Engineer: This site on a KTSC domain-containing protein from Agrilactobacillus composti poses a mixed chemical problem: an antibody Fv must cover nonpolar helix surface while satisfying nearby amides and carboxylates.

Target: MIQLIELKLLSQSGNIVTYEFIVESEQRGQVQYNFESGQYRVEQQTITKYPTSYLVHLIAKLAEFSNLNQFPNSYTIAWY

Starting Fv: VH: QVQLQQSGTELKKPGASVKISCKATGYDFIRYRMEWIKQRPGHGLEWIGEIKPVDGKGNYNENFKGKATFTANTSSNTVYMQLSSLTSEDSAVYYCARWNLALGLDYWGQGTLVTVSA VL: DIVMTQSQKFMSTSVGDRVSVTCKASQNIYFLLAWYQEKPGQSPKTLIYSFNSRASGVPDRFTGSASGTDFTLTITNVQSEDLAEYFCQQSYSIPLTFGGGTKLEIK

Backbone model:
């Protein structure tokens, strides 16, 4: 069964990107990610209702965007 | 398959500089940041900083600003750290390590011993 | 800076025992804690990432756990090859910071 997080870029200001995320098409939240420091903040803790792997994949993908200097307007994270 | 191969042992005099290389194989070089770690007896492990290979931008621990400078060559999948104005406090083993995003440092180089003595 | 504290610098145990290495973060680092093993004469090796996930090839006798900002690496059925120094490290915020290390002696 494939696990999903859908992302939508809400804003980018300075060194911070803000994404809306939707876990399994059910639970919505926002994450701010500082692509200079690597620090993040999740505004809605809905993702904690899911196994830790969900937050891991969310942050890993945001870090990947940072490593490539590319922040897409939308993205779907999928894994087993 | 992922391998980080560092340059060899360095013996230096105070005031000199040294440049350590770290050649990466077995993965897509630009997708991961490379971290540099200092290890001295009695001081544990200390993060020096990191480099983004895609654009060569470094983030440095404040304690190493002015001491360490990172560069990368994406044609050879190699990162470099230069240490300037060497003192005995710079005698250490230095590691490069790949930052696997939220997973931490997943692959480490073999280490480069730098010895600074009069 | 986030301070990672390993309060026990040295620990001694015997083959077959259970031992726990502890690490405390000075603030919330969520799940972003890793454990490294450094055996004599070898470079560090990742044991645990995301506080409780074993890296590839790591025996299941190594387990990680957390309670708030208190993190624990537990080694069950200790083997002679587990003679090493163990470090925790947070990856939540730059600068990345390590605990001071815990040397495990096997008797």
């Amino acid at each position: 069964m494939i696990q999903l997080i859908e992302l939508k870029l809400l804003s980018q200001s300075g060194n911070i990107v803000t994404y809306e995320f939707i876990v399994e098409s059910e639970q919505r939240g926002q994450v701010q990610y500082n692509f200079e420091s690597g620090q993040y903040r999740v505004e809605q803790q809905t993702i904690t209702k899911y196994p830790t792997s969900y937050l891991v994949h969310l942050i890993a993908k945001l870090a990947e965007f940072s490593n490539l200097n590319q922040f897409p307007n939308s993205y779907t994270i999928a894994w087993y | 398959q992922v391998q980080l191969q560092q340059s060899g042992t360095e013996l230096k005099k105070p005031g000199a500089s040294v440049k350590i290389s770290c050649k990466a194989t077995g993965y897509d070089f630009i997708r991961y940041r490379m971290e540099w770690i200092k290890q001295r007896p009695g001081h544990g492990l200390e993060w020096i900083g990191e480099i983004k290979p895609v654009d060569g931008k470094g983030n440095y621990n404040e304690n190493f600003k002015g001491k360490a400078t990172f560069t990368a060559n994406t044609s050879s999948n190699t990162v470099y750290m230069q240490l300037s104005s060497l003192t005995s406090e710079d005698s250490a083993v230095y590691y490069c390590a790949r930052w696997n995003l939220a997973l931490g440092l997943d692959y480490w180089g073999q280490g480069t011993l730098v010895t600074v003595s009069a | 800076d986030i301070v990672m504290t390993q309060s026990q610098k040295f620990m001694s145990t015997s083959v077959g025992d259970r031992v726990s290495v502890t690490c405390k973060a000075s603030q919330n680092i969520y799940f972003l804690l890793a454990w490294y093993q450094e055996k004599p004469g070898q470079s560090p090796k990742t044991l645990i990432y995301s506080f409780n996930s074993r890296a590839s090839g790591v025996p299941d006798r190594f387990t990680g756990s957390a309670s708030g900002t208190d993190f624990t690496l537990t080694i069950t059925n200790v083997q002679s090859e587990d003679l090493a120094e163990y470090f925790c490290q947070q990856s939540y915020s730059i600068p990345l910071t390590f605990g001071g290390g815990t040397k495990l002696e096997i008797k």

Analyst: All structures and outcomes here are computed predictions of the interface, not measurements. Numbering runs sequentially along each chain. HC and LC mark the binder's heavy and light chains; unmarked residues are the target's. HC positions 30–33 lie in CDR-H1, 52–59 in H2 and 99–103 in H3; LC positions 30–32 lie in L1 and 91–96 in L3.

Engineer: The first trial puts phenylalanine in place of HC Leu103, which grazes Val56; valine in place of LC Tyr30, against Tyr40; alanine in place of LC Ser91, without steady contact; and glutamine in place of LC Ser93, against Gln39. Is the binder predicted to stick better?

Analyst: Yes, predicted binding improves, and this becomes the template, the running best. HC Phe103 covers Val56 and Ala60, LC Gln93 hydrogen-bonds to Gln39, LC Val30 keeps Tyr40, and LC Ala91 stays uninvolved. The gains may outweigh LC Phe31 losing its helix contacts, though no replacement is isolated.

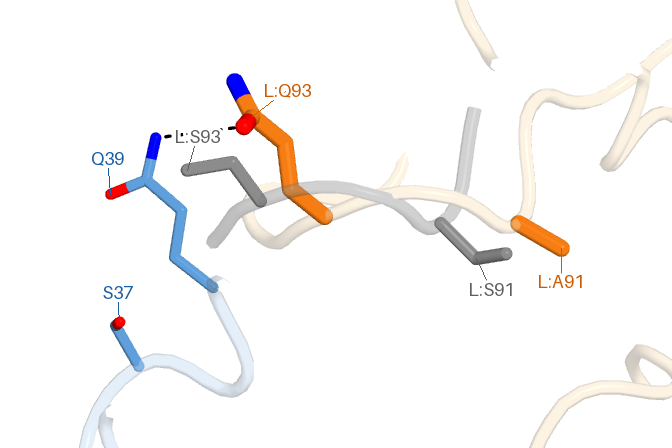
Glutamine and alanine (orange) in place of LC Ser93 and LC Ser91 (gray), with target Ser37 and Gln39 (blue). Dashes in these pictures mark polar contacts in a single prediction; some don't hold up in repeat predictions, and the text doesn't count them.

Engineer: HC Arg31 salt-bridges Glu64, HC Ala102 and HC Phe103 share Ala60, and LC Tyr92 meets Tyr40. With serine, leucine, isoleucine and serine in their respective places, is the target predicted to be bound less tightly?

Analyst: Yes, far less tightly in the prediction, with no reliable pose. Removing two aromatic rings may cost too much packing.

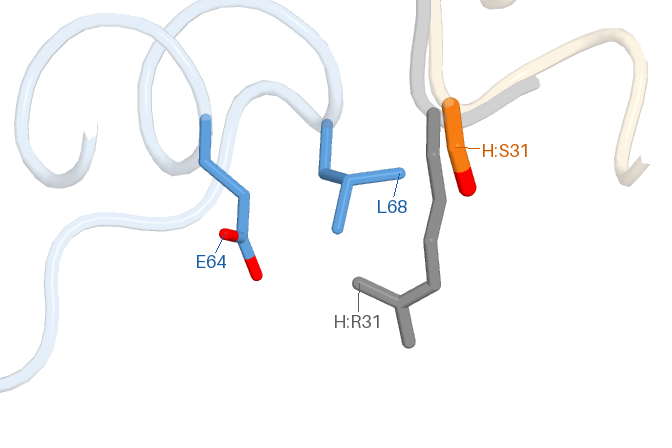
Serine in place of HC Arg31, with Glu64 and Leu68.

Engineer: Is binding preserved, improved or reduced with arginine in place of HC Lys57, which salt-bridges Glu36, and lysine in place of HC Trp99, which lacks steady contact?

Analyst: Improved, as modelled, and both enter the template. Neither new residue steadily touches the target, but HC Phe103 gains Ile59 and LC Phe31 regains Leu55 and Val56, suggesting an indirect effect.

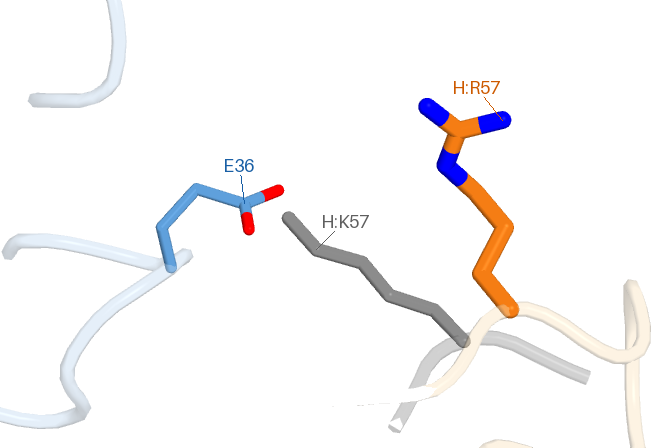
Arginine in place of HC Lys57, with Glu36.

Engineer: Would asparagine in place of HC Asp55, hydrogen-bonded to Asn69, and phenylalanine in place of HC Leu101, against Ala60 and Glu64, strengthen the grip?

Analyst: No, the predicted grip weakens. The ring adds Ala63, but HC Asn55 only brushes Asn69 and LC Phe31 loses its helix contacts, which may outweigh that gain.

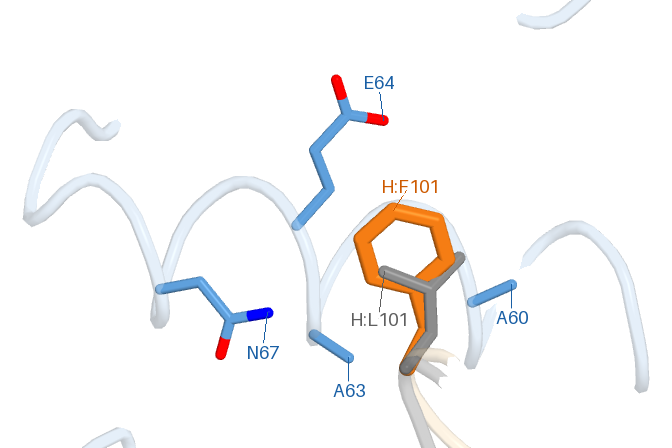
Phenylalanine in place of HC Leu101, with Ala60, Ala63 and Glu64.

Engineer: HC Arg33 hydrogen-bonds to Ser66 and Asn67, HC Ala102 meets Ile59, LC Leu32 touches Tyr40 and Ile59, and LC Leu96 has no steady partner. With phenylalanine, lysine, alanine and phenylalanine in their respective places, does the binder attach better?

Analyst: No, it is predicted to attach far less well, and its placement is uncertain. Lysine's charge beside nonpolar Ile59 is one possible cause.

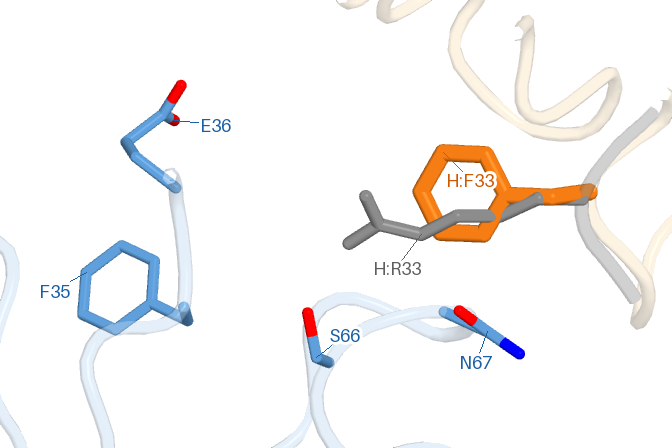
Phenylalanine in place of HC Arg33, overlaid on the template's pose, with Ser66 and Asn67.

Engineer: Consider serine in place of HC Lys52, hydrogen-bonded to Ser66's backbone and Asn69; arginine in place of HC Asn59, grazing Glu36; proline in place of HC Leu101, against Ala60 and Glu64; and leucine in place of LC Phe31, against Leu55, Val56 and Ile59. Does that raise, lower or preserve binding?

Analyst: It lowers predicted binding sharply, leaving no trustworthy pose. Serine probably cannot reach lysine's partners, and proline may distort H3.

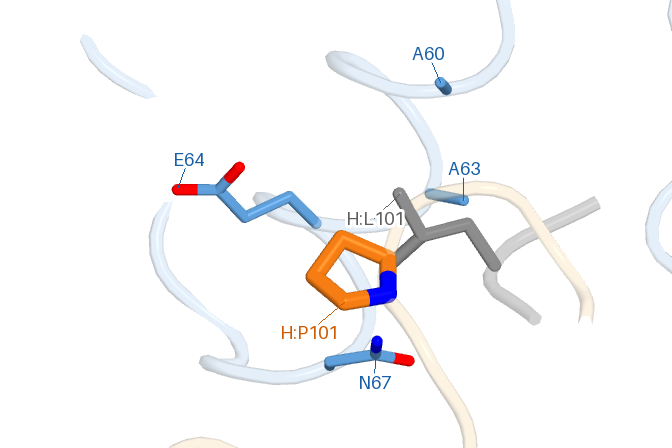
Proline in place of HC Leu101, with Ala60 and Glu64.

Engineer: Does the binder stick better with asparagine in place of HC Asp55, Asn69's partner, and glycine in place of HC Ala102, against Ile59?

Analyst: No, computed binding worsens. HC Asn55 merely grazes Asn69, HC Gly102 skims Ala60, and LC Phe31 loses Val56 and Ile59. The lost hydrogen bond and thinner packing may add up.

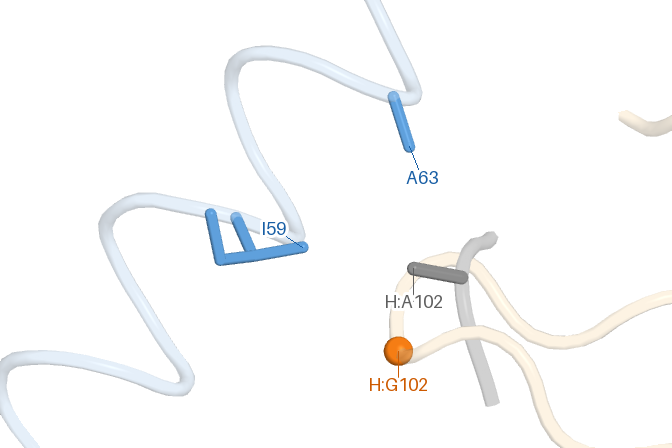
Glycine in place of HC Ala102, with Ile59 and Ala63.

Engineer: Is the target expected to be held less tightly with phenylalanine in place of both HC Leu101, against Ala60 and Glu64, and LC Leu32, against Tyr40 and Ile59?

Analyst: No, about equally tightly in the model, so the template stays. Both rings keep the leucines' partners, while LC Phe31 trades Val56 and Ile59 for Thr52. Extra bulk apparently adds little.

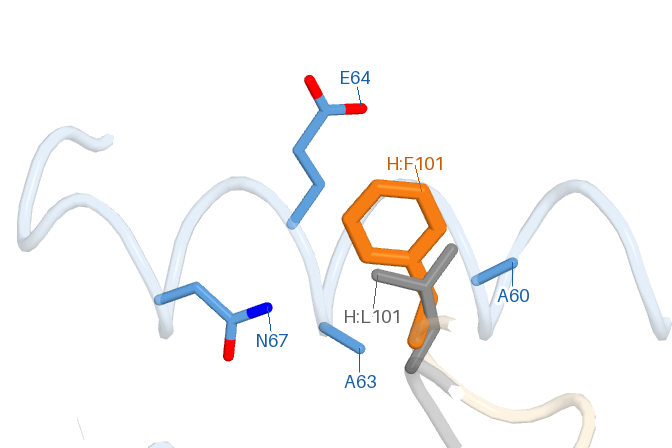
Phenylalanine in place of HC Leu101, with Ala60 and Glu64.

Engineer: HC Arg33 and HC Lys52 both hydrogen-bond to Ser66, HC Asn59 grazes Glu36, and LC Phe31 covers Leu55, Val56 and Ile59. With serine, tyrosine, tryptophan and threonine in their respective places, is binding preserved, improved or reduced?

Analyst: Greatly reduced, by prediction, with no dependable structure. Removing both long, positive donors plausibly dismantles the polar network.

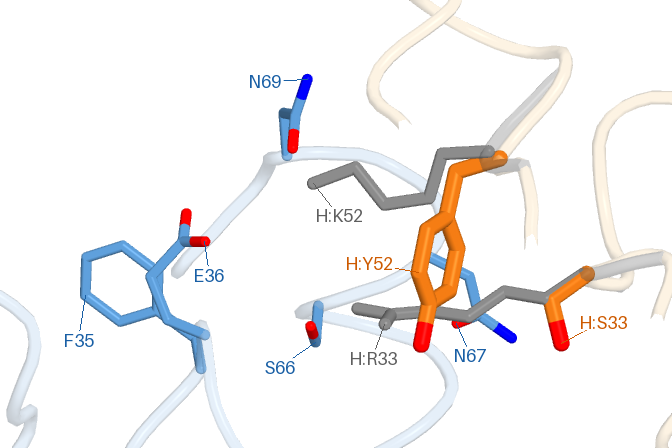
Tyrosine in place of HC Lys52 and serine in place of HC Arg33, overlaid on the template's pose, with Ser66, Asn67 and Asn69.

Engineer: HC Tyr32 brushes Asn67, HC Leu101 meets Ala60 and Glu64, HC Ala102 touches Ile59, and LC Tyr92 rests on Gln39. Would aspartate, methionine, isoleucine and aspartate in their respective places strengthen the grip?

Analyst: No, the modelled grip is far weaker, and the contacts are unresolved. New carboxylates may suit a site bearing Glu36 and Glu64 poorly.

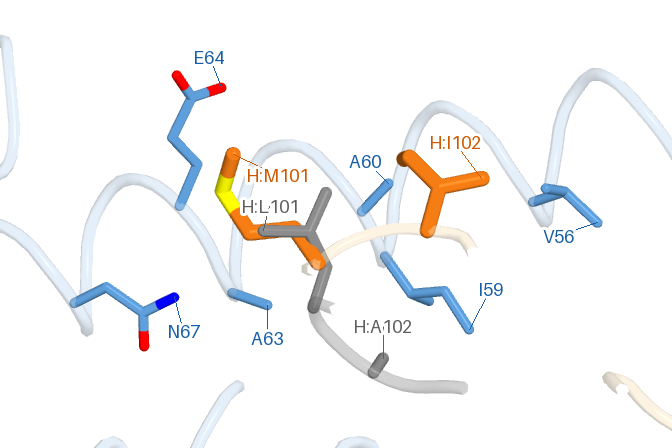
Methionine in place of HC Leu101 and isoleucine in place of HC Ala102, overlaid on the template's pose, with Ile59, Ala60 and Glu64.

Engineer: With asparagine in place of HC Asp55, bonded to Asn69, and phenylalanine in place of LC Leu32, against Tyr40 and Ile59, does the binder attach better?

Analyst: No, predicted attachment is about as before, and the template stands. The ring keeps both partners. Asn69 loses its bonds to HC positions 52 and 55, but HC Arg33 gains one to Glu36's backbone, perhaps compensating.

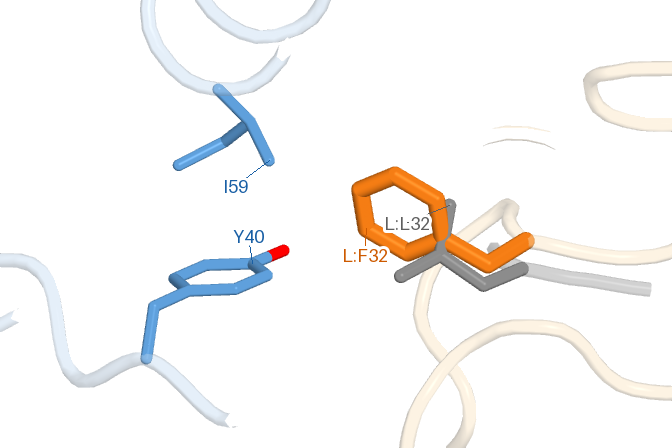
Phenylalanine in place of LC Leu32, with Tyr40 and Ile59.

Engineer: Consider glutamate in place of HC Arg31, paired with Glu64; glutamine in place of HC Arg33, bonded to Ser66 and Asn67; asparagine in place of HC Asp55, bonded to Asn69; and proline in place of HC Phe103, covering Val56, Ile59 and Ala60. Does binding rise, fall or hold?

Analyst: Computed binding falls steeply, with no credible pose. Repulsion from Glu64 and the missing ring are plausible contributors.

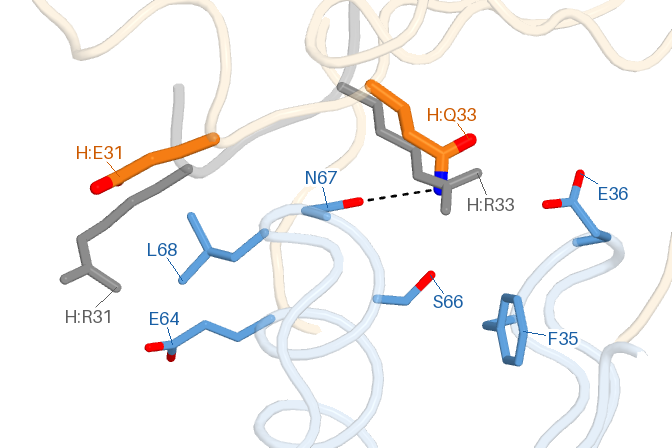
Glutamine in place of HC Arg33 and glutamate in place of HC Arg31, with Glu64, Ser66 and Asn67.

Engineer: HC Arg33 bonds to Ser66 and Asn67, LC Leu32 touches Tyr40 and Ile59, and LC Tyr92 meets Gln39. Do leucine, isoleucine and asparagine in their respective places make the binder stick better?

Analyst: No, predicted binding stays roughly level, and the template is unchanged. HC Leu33 lies against Asn67, LC Ile32 keeps both partners, and LC Asn92 skims Gly38 and Gln39. The contacts do not explain why losing arginine's hydrogen bonds costs so little.

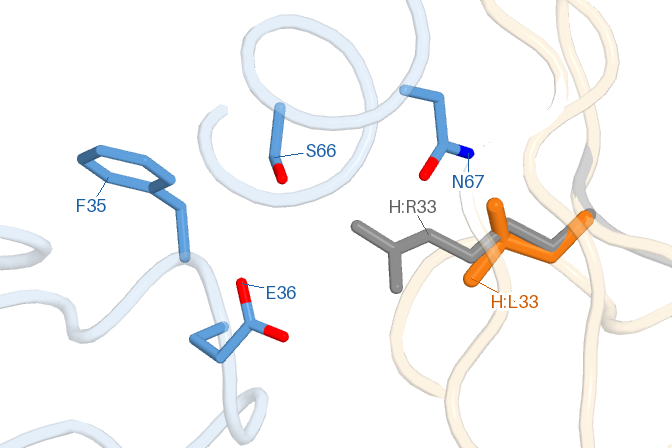
Leucine in place of HC Arg33, with Ser66 and Asn67.

Engineer: Is the target predicted to be bound less tightly with threonine in place of both HC Ile30 and HC Val54, which touch Leu68, and asparagine in place of LC Tyr92, against Gln39?

Analyst: Yes, less tightly, as modelled. HC Thr54 hydrogen-bonds to Asn67's backbone and Asn69, and LC Asn92 to Tyr40, but HC Thr30 only grazes Asn67 and Leu68. New polar bonds apparently fail to repay lost nonpolar packing, here and along the helix.

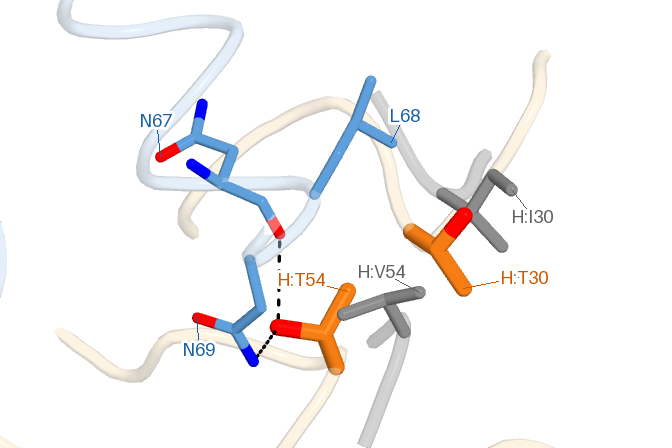
Threonine in place of HC Val54 and HC Ile30, with Asn67, Leu68 and Asn69.

Engineer: Take glycine in place of both HC Arg31, which touches Glu64, Asn67 and Leu68, and HC Ala102, against Ile59, plus isoleucine in place of LC Phe31, against Leu55, Val56 and Ile59. Is binding preserved, improved or reduced?

Analyst: Improved in the prediction, making this the template. HC Gly31 keeps only the backbone bond to Asn67, HC Gly102 brushes Ile59 and Ala63, and LC Ile31 meets Thr52 and Leu55. HC Arg33 gains Glu36's backbone and HC Leu101 gains Ala63, so smaller residues may let their neighbours settle closer.

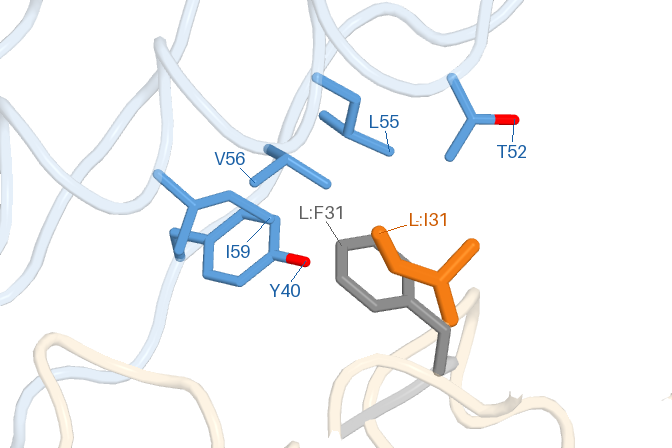
Isoleucine in place of LC Phe31, with Thr52, Leu55, Val56 and Ile59.

Engineer: HC Arg33 now hydrogen-bonds to Phe35, Glu36, Ser66 and Asn67, HC Arg57 salt-bridges Glu36, and LC Ile94 touches Ser37. Would glutamine, lysine and leucine in their respective places strengthen the grip?

Analyst: No, the expected grip is much weaker, and no pose is convincing. All three positions contact the same target loop, so modest changes may compound.

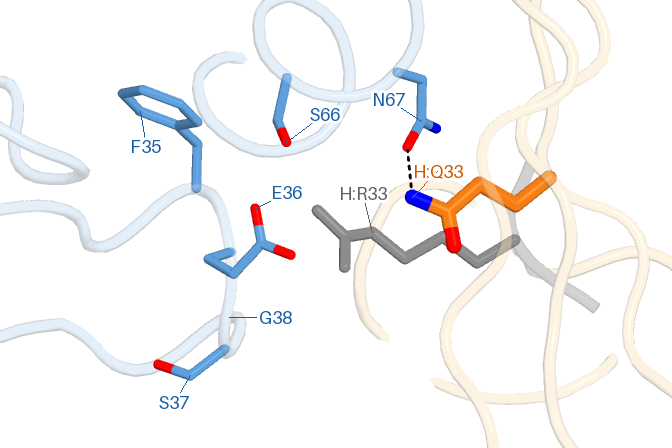
Glutamine in place of HC Arg33, with Phe35, Glu36, Ser66 and Asn67.

Engineer: Does this template attach better with asparagine in place of HC Asp55, bonded to Asn69 but near like-charged Glu36, and phenylalanine in place of HC Leu101, against Ala60, Ala63 and Glu64?

Analyst: No, far less well, by prediction. HC Asn55 hardly reaches Asn69, HC Phe101 keeps Ala63 and Glu64 but loses Ala60, and HC Arg33 stops packing against Asn67. Any relief of repulsion seems outweighed.

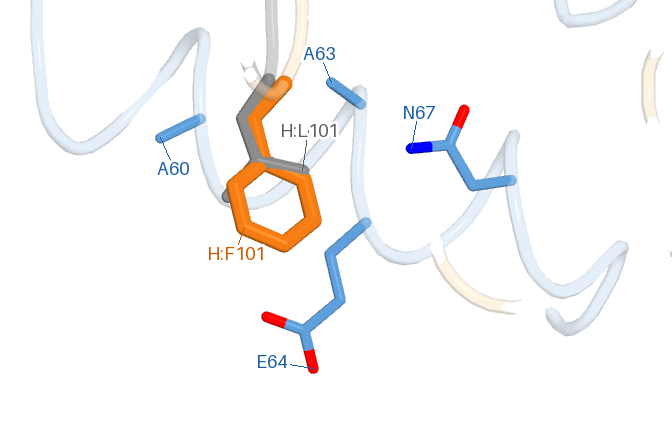
Phenylalanine in place of HC Leu101, with Ala60, Ala63 and Glu64.

Engineer: HC Lys52 and HC Arg57 both salt-bridge Glu36, HC Leu101 covers Ala60, Ala63 and Glu64, and HC Gly102 skims Ile59 and Ala63. Consider serine, tyrosine, tyrosine and tryptophan in their respective places. Does that raise, lower or preserve binding?

Analyst: It lowers computed binding greatly, leaving the pose uncertain. Glu36 loses both positive partners, and the large H3 rings probably crowd the helix.

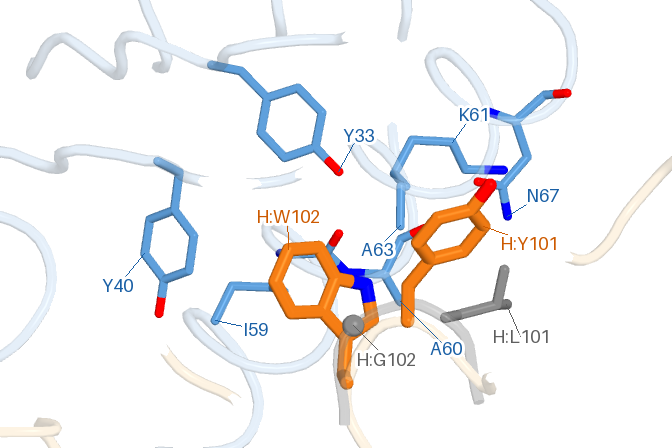
Tyrosine in place of HC Leu101 and tryptophan in place of HC Gly102, overlaid on the template's pose, with Ile59, Ala60 and Ala63.

Engineer: Which design is best overall?

Analyst: The current template, carrying HC Gly31, Arg57, Lys99, Gly102 and Phe103, and LC Val30, Ile31, Ala91 and Gln93. Its predicted binding is far better than the starting design's, with moderate confidence in the interface.

Final Fv: VH: QVQLQQSGTELKKPGASVKISCKATGYDFIGYRMEWIKQRPGHGLEWIGEIKPVDGRGNYNENFKGKATFTANTSSNTVYMQLSSLTSEDSAVYYCARKNLGFGLDYWGQGTLVTVSA VL: DIVMTQSQKFMSTSVGDRVSVTCKASQNIVILLAWYQEKPGQSPKTLIYSFNSRASGVPDRFTGSASGTDFTLTITNVQSEDLAEYFCQQAYQIPLTFGGGTKLEIK

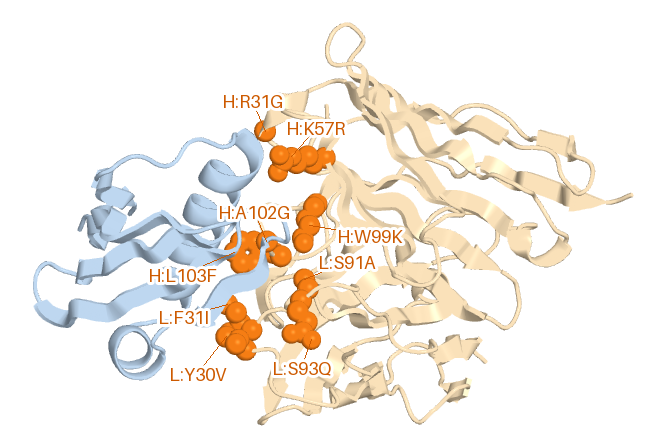
The final complex, target pale blue and binder pale orange, with side chains that differ from the start as orange spheres.

Engineer: What does this target want from a binder?

Analyst: The predictions favor nonpolar cover on the helical surface: HC Leu101 and HC Phe103 from Val56 to Glu64, LC Ile31 on Thr52 and Leu55, and HC Ile30 and HC Val54 on Leu68. On the strand, Tyr40 meets LC Tyr92 and a sizeable hydrophobic residue at LC position 32.

Around Glu36, Ser66, Asn67 and Asn69, they favor long, positive donors at HC positions 33, 52 and 57, with HC Asp55 accepting a hydrogen bond, although one combination tolerates HC Leu33. Small residues suit HC position 102, and the salt bridge to Glu64 appears dispensable.

They disfavor proline in H3, bulk at HC position 102, added carboxylates, polar residues against Leu68, and pairing HC Asn55 with HC Phe101. Every trial combines replacements, so each single-position preference remains an inference.